# A nanobody against a Fido domain-containing protein

The target was a Fido domain-containing protein from Actinomycetota.

Target sequence: MTDPVEFLDLDDLIALAARLLGDPPPVRDVGLLAAAVARPQTTVGEHDAYPTTWQKAAALLQSVVNNHALIDGNKRLGWLATAVFLEINGRSVANASNEDVYRLVMTVASGPTDLAVIADALEAFAAGDGA

Starting nanobody, numbered sequentially along the chain: EVQLVESGGGVVQPGRSLRLSCAASGFLVSENAMHWVRQAPGKGLEWIGYIINLGFTKYNPSLKSLVTISRDDSTNTLYLQMNSLRAEDTAIYYCAKAKPNAGLDGPLRAIEYWGKGTLVTVSS

Co-folded model of the target and the binder:
Amino acid sequence: MTDPVEFLDLDDLIALAARLLGDPPPVRDVGLLAAAVARPQTTVGEHDAYPTTWQKAAALLQSVVNNHALIDGNKRLGWLATAVFLEINGRSVANASNEDVYRLVMTVASGPTDLAVIADALEAFAAGDGA
Amino acid sequence: EVQLVESGGGVVQPGRSLRLSCAASGFLVSENAMHWVRQAPGKGLEWIGYIINLGFTKYNPSLKSLVTISRDDSTNTLYLQMNSLRAEDTAIYYCAKAKPNAGLDGPLRAIEYWGKGTLVTVSS
Repeated sequence: MTDPVEFLDLDDLIALAARLLGDPPPVRDVGLLAAAVARPQTTVGEHDAYPTTWQKAAALLQSVVNNHALIDGNKRLGWLATAVFLEINGRSVANASNEDVYRLVMTVASGPTDLAVIADALEAFAAGDGA
Repeated sequence: EVQLVESGGGVVQPGRSLRLSCAASGFLVSENAMHWVRQAPGKGLEWIGYIINLGFTKYNPSLKSLVTISRDDSTNTLYLQMNSLRAEDTAIYYCAKAKPNAGLDGPLRAIEYWGKGTLVTVSS
């Protein structure tokens, strides 16, 4: 039995975007933001498309960064939302270096990125915080 | 030793505001998920909200327009601001510390330490 996962919803992303980028946040397409926040819960048949918390976080990062729901700040929101998602699920990445985060986010933004690569990077960022 | 000591409760008139404090010792509020929870007379526990170490807050949808959770890292103190208080807000208010590196998959499931509570009575 896997532990339940706490997910962010659209209101959460809007609040994060407002904190980061100003209120109201510069949302171009709210439907794309809703799609990005919902992606971690995607199923194929009766199974999670992203079975692990790391894969769910990777899907969130990829979708917020690349769906382009905001006029500006998609990369920054993508990282903040991902860090919050991991934190509320007990997997803090708060101590990851700014340089490593920047490299990961730029890799995600620059084209097709293997979800497993993103998930592995996120897990590596968290490795020093767990008990 | 972990301790959580709530204060700021008392009798308050409807429509007024009240700020509760929770002084923490034995751990840093800045490094842990912290909750506020209340229990009205004769009722079960009602989760109010949490704040995590990144400053993200989340609230019970029925209460989110009435409450704000904040913290002061320099004094290691958690706060609950309550506005427009009503008689139904009469309750014992608890602050609570989540287990380290535990998910928040249910508002009350990850809590490891509870304060003793502070009574708020909203009465004209």

All structures and outcomes described here were computed by a model, and none was measured.

## Round 1: L104N

The replacement L104N, in the binder's CDR3, was predicted to destabilize the complex. L104 had held target I88 in two ways, through a hydrogen bond between their backbones and through nonpolar contact. The asparagine variant could not be placed on the target with confidence. Asparagine offers the same backbone groups as leucine, so the likely cost was a polar amide where I88 had met a hydrocarbon surface. The starting design was kept.

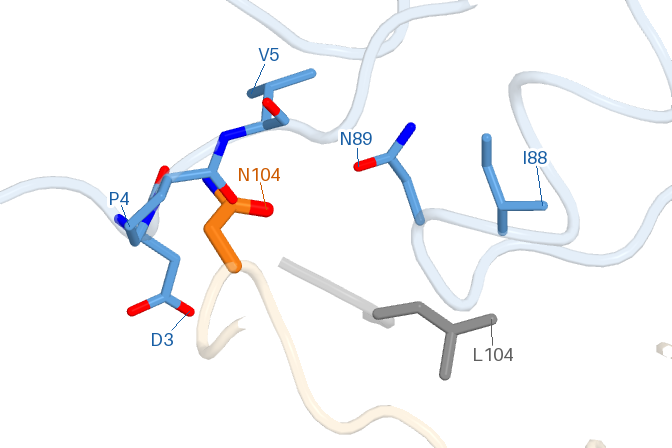
L104N laid onto the earlier pose, with the old side chain in gray, the new one in orange and target residues, including P4, I88 and N89, in blue. In every panel, a dashed line is a polar contact in that particular model; the description keeps to bonds found in a majority of the models.

## Round 2: Y50F

Predicted binding for the Y50F variant was weaker than for the best design so far. In the binder's CDR2, Y50 had rested against target I88. Phenylalanine kept the ring and removed only the hydroxyl, yet the binder's position became uncertain. This suggested that the hydroxyl mattered, although the contact with I88 did not explain why. Tyrosine stayed.

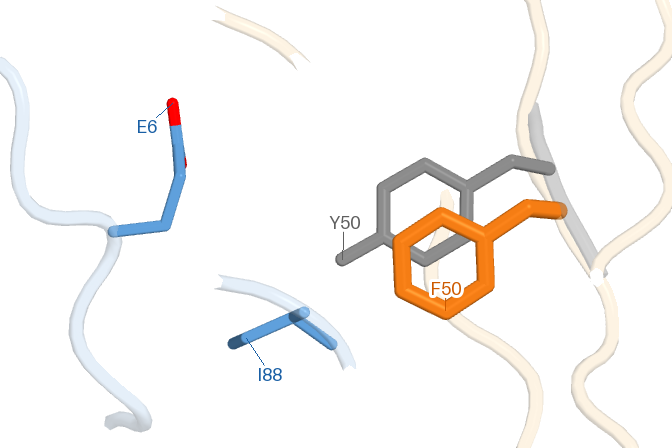
Y50F shown with target E6 and I88.

## Round 3: F56M

When F56M was introduced, modelled binding weakened greatly. F56 of CDR2 had lain against target L8, D12, L16 and V84, a mostly hydrophobic patch formed by residues far apart in sequence. No reliable arrangement of the complex emerged with methionine. It is also nonpolar, but narrow and flexible, so the patch probably needed the breadth and rigidity of a ring. The replacement was dropped.

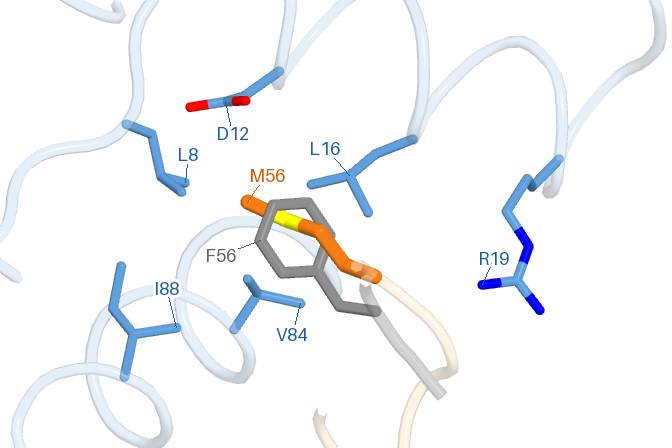
F56M among target L8, D12, L16, R19, V84 and I88.

## Round 4: F56R

According to the structural model, F56R sharply decreased binding. The ring that had covered target L8, L16 and V84 was again gone, and the variant had no dependable placement. Arginine could in principle pair with target D12, but it would also bring a charge onto a largely nonpolar surface. Together with the methionine result, this pointed to a need for both hydrophobicity and shape, and the binder kept F56.

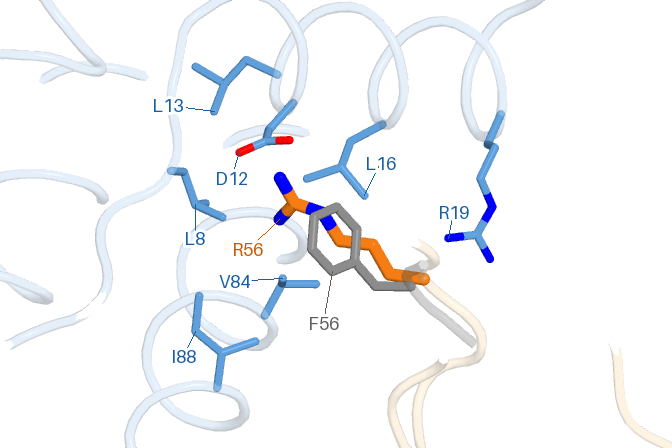
F56R overlaid on the earlier pose, with target residues including L8, D12, L16 and V84.

## Round 5: K58D

For K58D, the computed result was a large loss in binding relative to the best design so far. K58 of CDR2 had formed salt bridges with target E6 and D12. With aspartate, the model could not settle on a bound position. Reversing the charge presumably turned attraction into repulsion along this acidic stretch of the target, and lysine was retained.

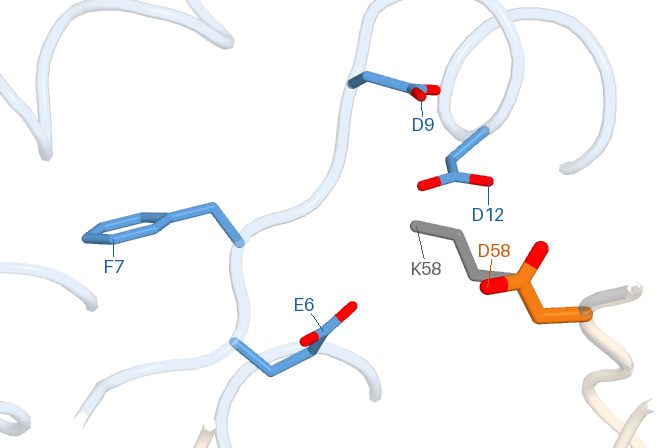
K58D superimposed on the earlier pose, with target E6, F7, D9 and D12.

## Round 6: N53G

N53G left the predicted stability of the complex about unchanged. N53 of CDR2 had made a hydrogen bond to E87, on a target helix, and glycine bonded to the same residue through its backbone. A main-chain amide can donate to a carboxylate just as a side-chain amide can, which may be why the side chain was dispensable. With no gain, the replacement was not carried forward.

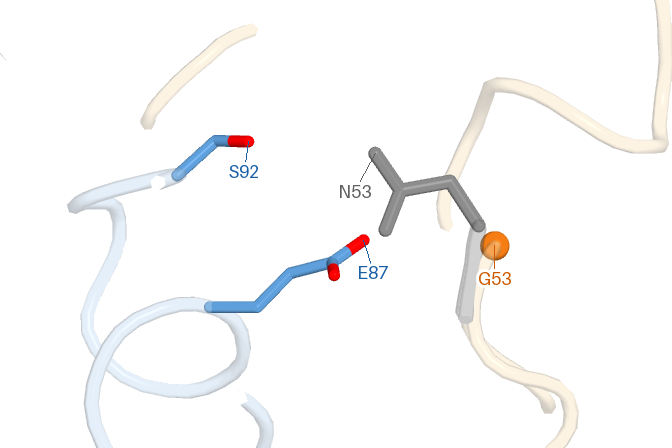
N53G shown with target E87 and S92.

## Round 7: K58R

Modelled binding strength was lower for K58R than for the best design so far. Arginine preserved the positive charge that binder K58 had presented to target E6 and D12, but the geometry of the complex became doubtful. The loss was milder than with aspartate, suggesting that charge met part of the requirement and that lysine's compact amino group fitted better than a broad guanidinium. K58 remained.

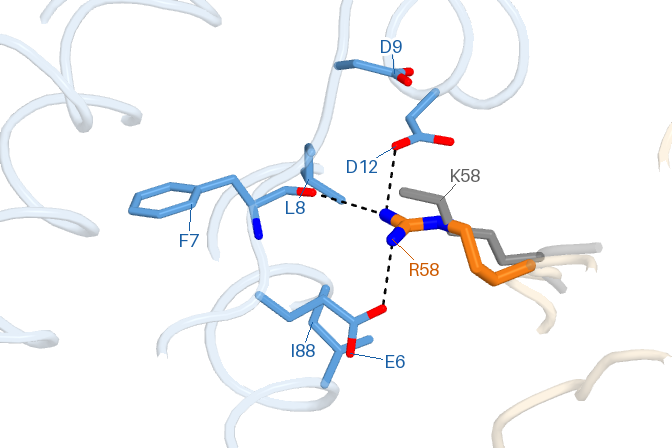
K58R with target residues including E6, D9 and D12.

## Round 8: A102L

With A102L in the binder, binding was expected to stay about the same. A102 of CDR3 had only grazed G90, in a target loop, and leucine did no more. Nearby, binder L104 lost both its backbone hydrogen bond and its packing with target I88. The contacts did not explain why those losses carried no evident penalty. Alanine was kept.

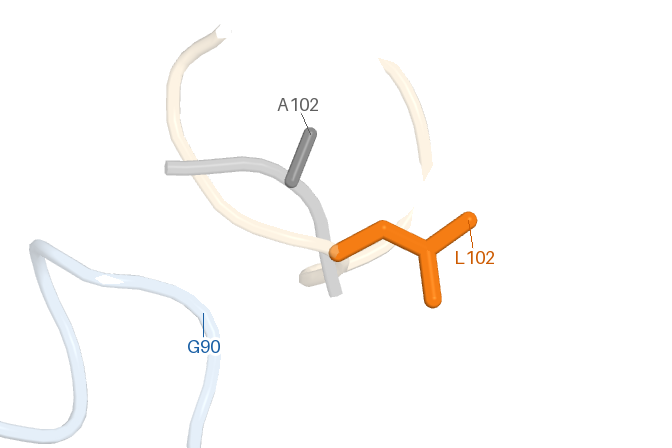
A102L beside target G90.

## Round 9: A102Y

In the model, A102Y decreased binding to the target. Alanine's marginal contact with target G90 gave way to a complex too uncertain to interpret. Since leucine had been tolerated, the position apparently had some room, but perhaps not enough for a long, rigid aromatic side chain. The variant was set aside.

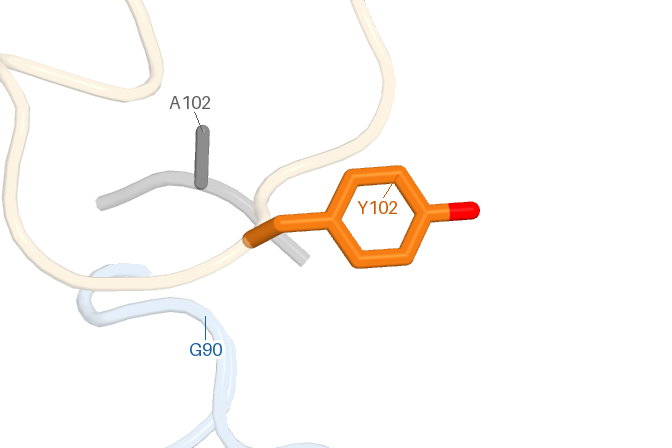
A102Y beside target G90.

## Round 10: N101V

For N101V, the prediction was rough parity in binding with the best design so far. Valine, like the asparagine at this CDR3 position, only brushed target G90. Elsewhere, binder K58 lost its salt bridge to target E6, and binder L104 its backbone hydrogen bond to target I88. The amide thus seemed to contribute little in this design, though the contacts left it unclear what offset the losses. The replacement was not adopted.

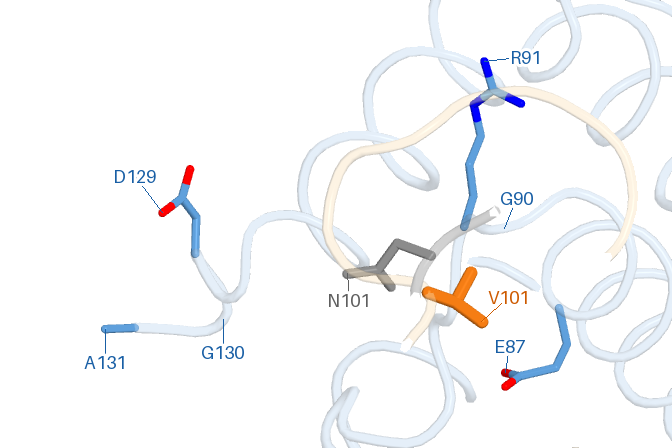
N101V with target residues including E87, G90 and R91.

## Round 11: N101L

N101L destabilized the modelled complex. Binder N101 had made only glancing contact with target G90, yet the leucine variant could not be positioned reliably. Loss of polarity alone was an unlikely cause, because valine had been accepted. Leucine's longer reach or different branching may have suited the loop less well. The starting sequence remained the best design so far.

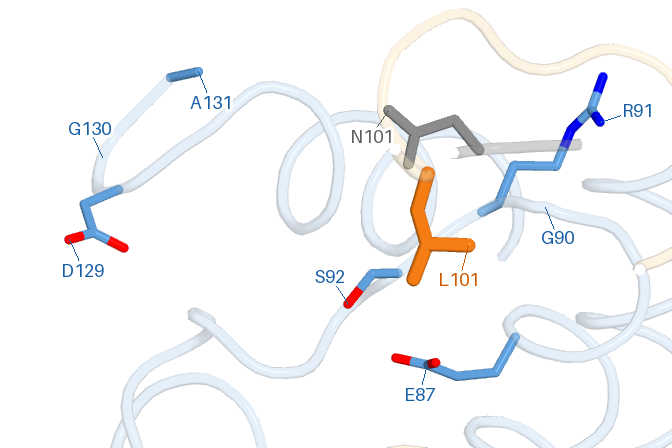
N101L with target residues including E87, G90, R91 and S92.

## Round 12: P107R

Predicted binding strength was higher for P107R than for the best design so far. P107 of CDR3 had made no lasting contact with the target, whereas arginine formed a salt bridge with target E6. The partners of that glutamate also changed: binder Y50 gained a hydrogen bond to it, and binder K58 gave up its salt bridge to it. The gain plausibly came from a long, positive side chain reaching an acidic loop residue from a previously unused position, perhaps helped by the tyrosine bond. P107R was carried forward.

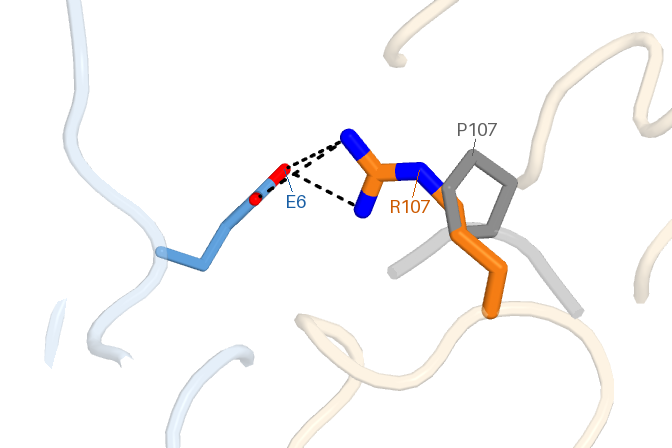
P107R shown with target E6.

## Round 13: L104H

When L104H was added to the design carrying R107, computed binding weakened. Leucine's backbone hydrogen bond and close packing with target I88 were lost, and histidine only skimmed target E6 and I88. Both polar replacements at this position had now fared worse. A reasonable reading was that leucine's nonpolar side chain seated this part of CDR3 on I88 and so helped the backbones meet. L104 was retained.

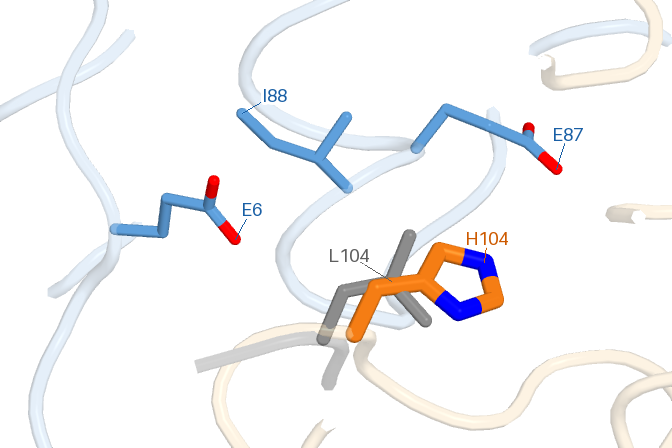
L104H shown with target E6, E87 and I88.

## Round 14: D105F

According to the structural model, D105F greatly increased binding. In the best design so far, D105 of CDR3 had leaned on target P4 and E6. Phenylalanine kept both contacts and extended them to target V5, while binder K58 came to rest against target E6.

Two effects probably combined. The ring offered a broad nonpolar face to the proline and valine of the target's N-terminal loop, and removing the carboxylate relieved a like-charge encounter with target E6. This one replacement could not separate them. D105F joined P107R in the best design so far.

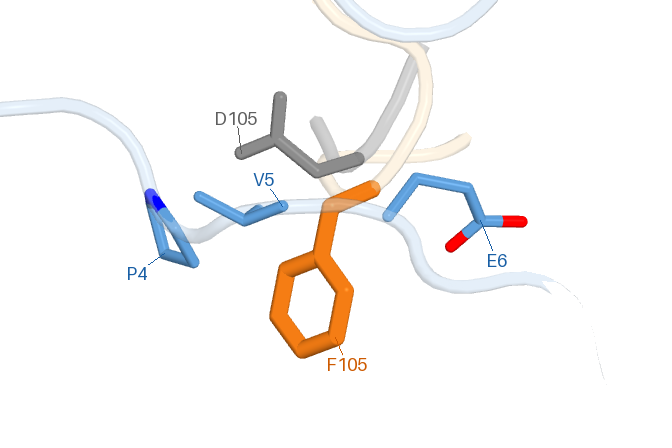
D105F alongside target P4, V5 and E6.

## Round 15: G103N

For G103N, the result was a predicted gain in binding over the best design so far. G103 of CDR3 had been only faintly in touch with target I88, N89 and G90. Asparagine formed a hydrogen bond to the backbone of target P4 and settled against target N89, spanning two separate segments of the chain.

Its neighbours also engaged more closely: binder N101 now lay against target G90, and binder A102 made a backbone-to-backbone hydrogen bond with it. Exchanging a flexible glycine for a small polar anchor may have steadied the whole stretch. G103N was carried forward.

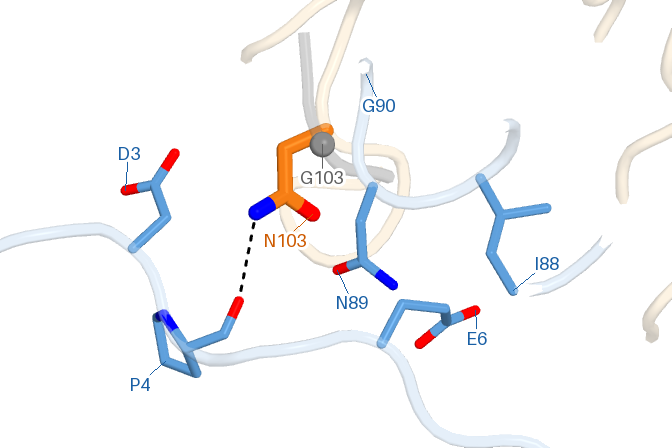
G103N with target residues including P4, I88, N89 and G90.

## Round 16: Y50D

Y50D was predicted to destabilize the complex severely. Binder Y50 had been hydrogen-bonded to target E6 while resting on target I88, and aspartate maintained no contact with the target. Binder K58 also lost its packing with target E6, and binder N101 and A102 lost their respective packing and hydrogen bond with target G90.

Aspartate was probably too short to replace the ring and unfavorably charged for a site near target E6. Along with the milder loss from Y50F in the starting design, this suggested that both ring and hydroxyl were useful. Tyrosine was kept.

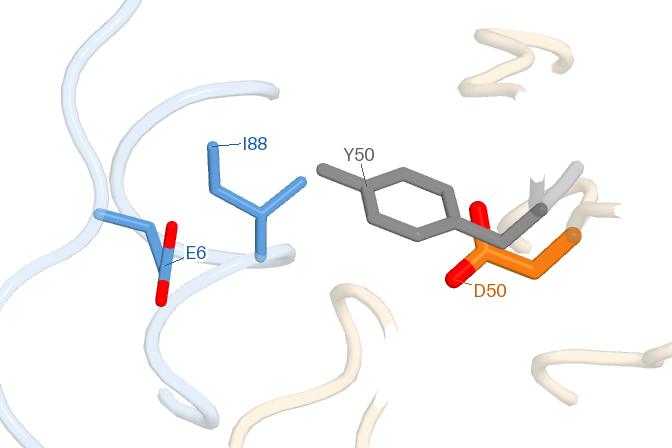
Y50D shown with target E6 and I88.

## The best design

The highest-ranked variant came from round 15 and carried G103N/D105F/P107R, all in CDR3. Its predicted binding was far better than that of the starting design, and its interface was modelled with confidence.

Final sequence: EVQLVESGGGVVQPGRSLRLSCAASGFLVSENAMHWVRQAPGKGLEWIGYIINLGFTKYNPSLKSLVTISRDDSTNTLYLQMNSLRAEDTAIYYCAKAKPNANLFGRLRAIEYWGKGTLVTVSS

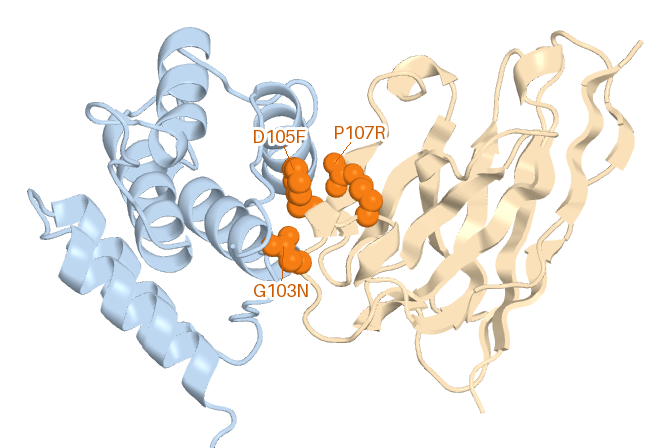
The whole final complex, with the target in pale blue, the binder in pale orange and the side chains of G103N/D105F/P107R as orange spheres.

## What this target wants from a binder

The predictions favored nonpolar cover for the target surface around L8, L16, V84 and I88. In the binder, that meant phenylalanine at 56, leucine at 104 and a tyrosine at 50 that could also bond to target E6. Binder I52 and L54 added packing along the target helix from A83 to I88, and the backbones of binder L54 and G55 bonded to target R19, but these positions were never varied.

Toward the target's acidic residues, the predictions favored positive side chains: arginine at binder 107 for E6 and lysine at binder 58 for D12. Framework K64, also untested, paired with target D11. In CDR3 they further favored phenylalanine at 105 against target P4 and V5, and asparagine at 103 to link target P4 and N89. Binder positions 53, 101 and 102 were more permissive in the starting design, accepting glycine, valine and leucine respectively, without benefit.

The predictions disfavored acidic side chains at binder positions 50, 58 and 105, polar ones at 104, loss of the ring at 56, leucine at 101 and tyrosine at 102. Even the conservative Y50F and K58R lowered modelled binding, so at the positions carrying the interface, a side chain's exact shape and bonding groups appeared to matter along with its chemical class.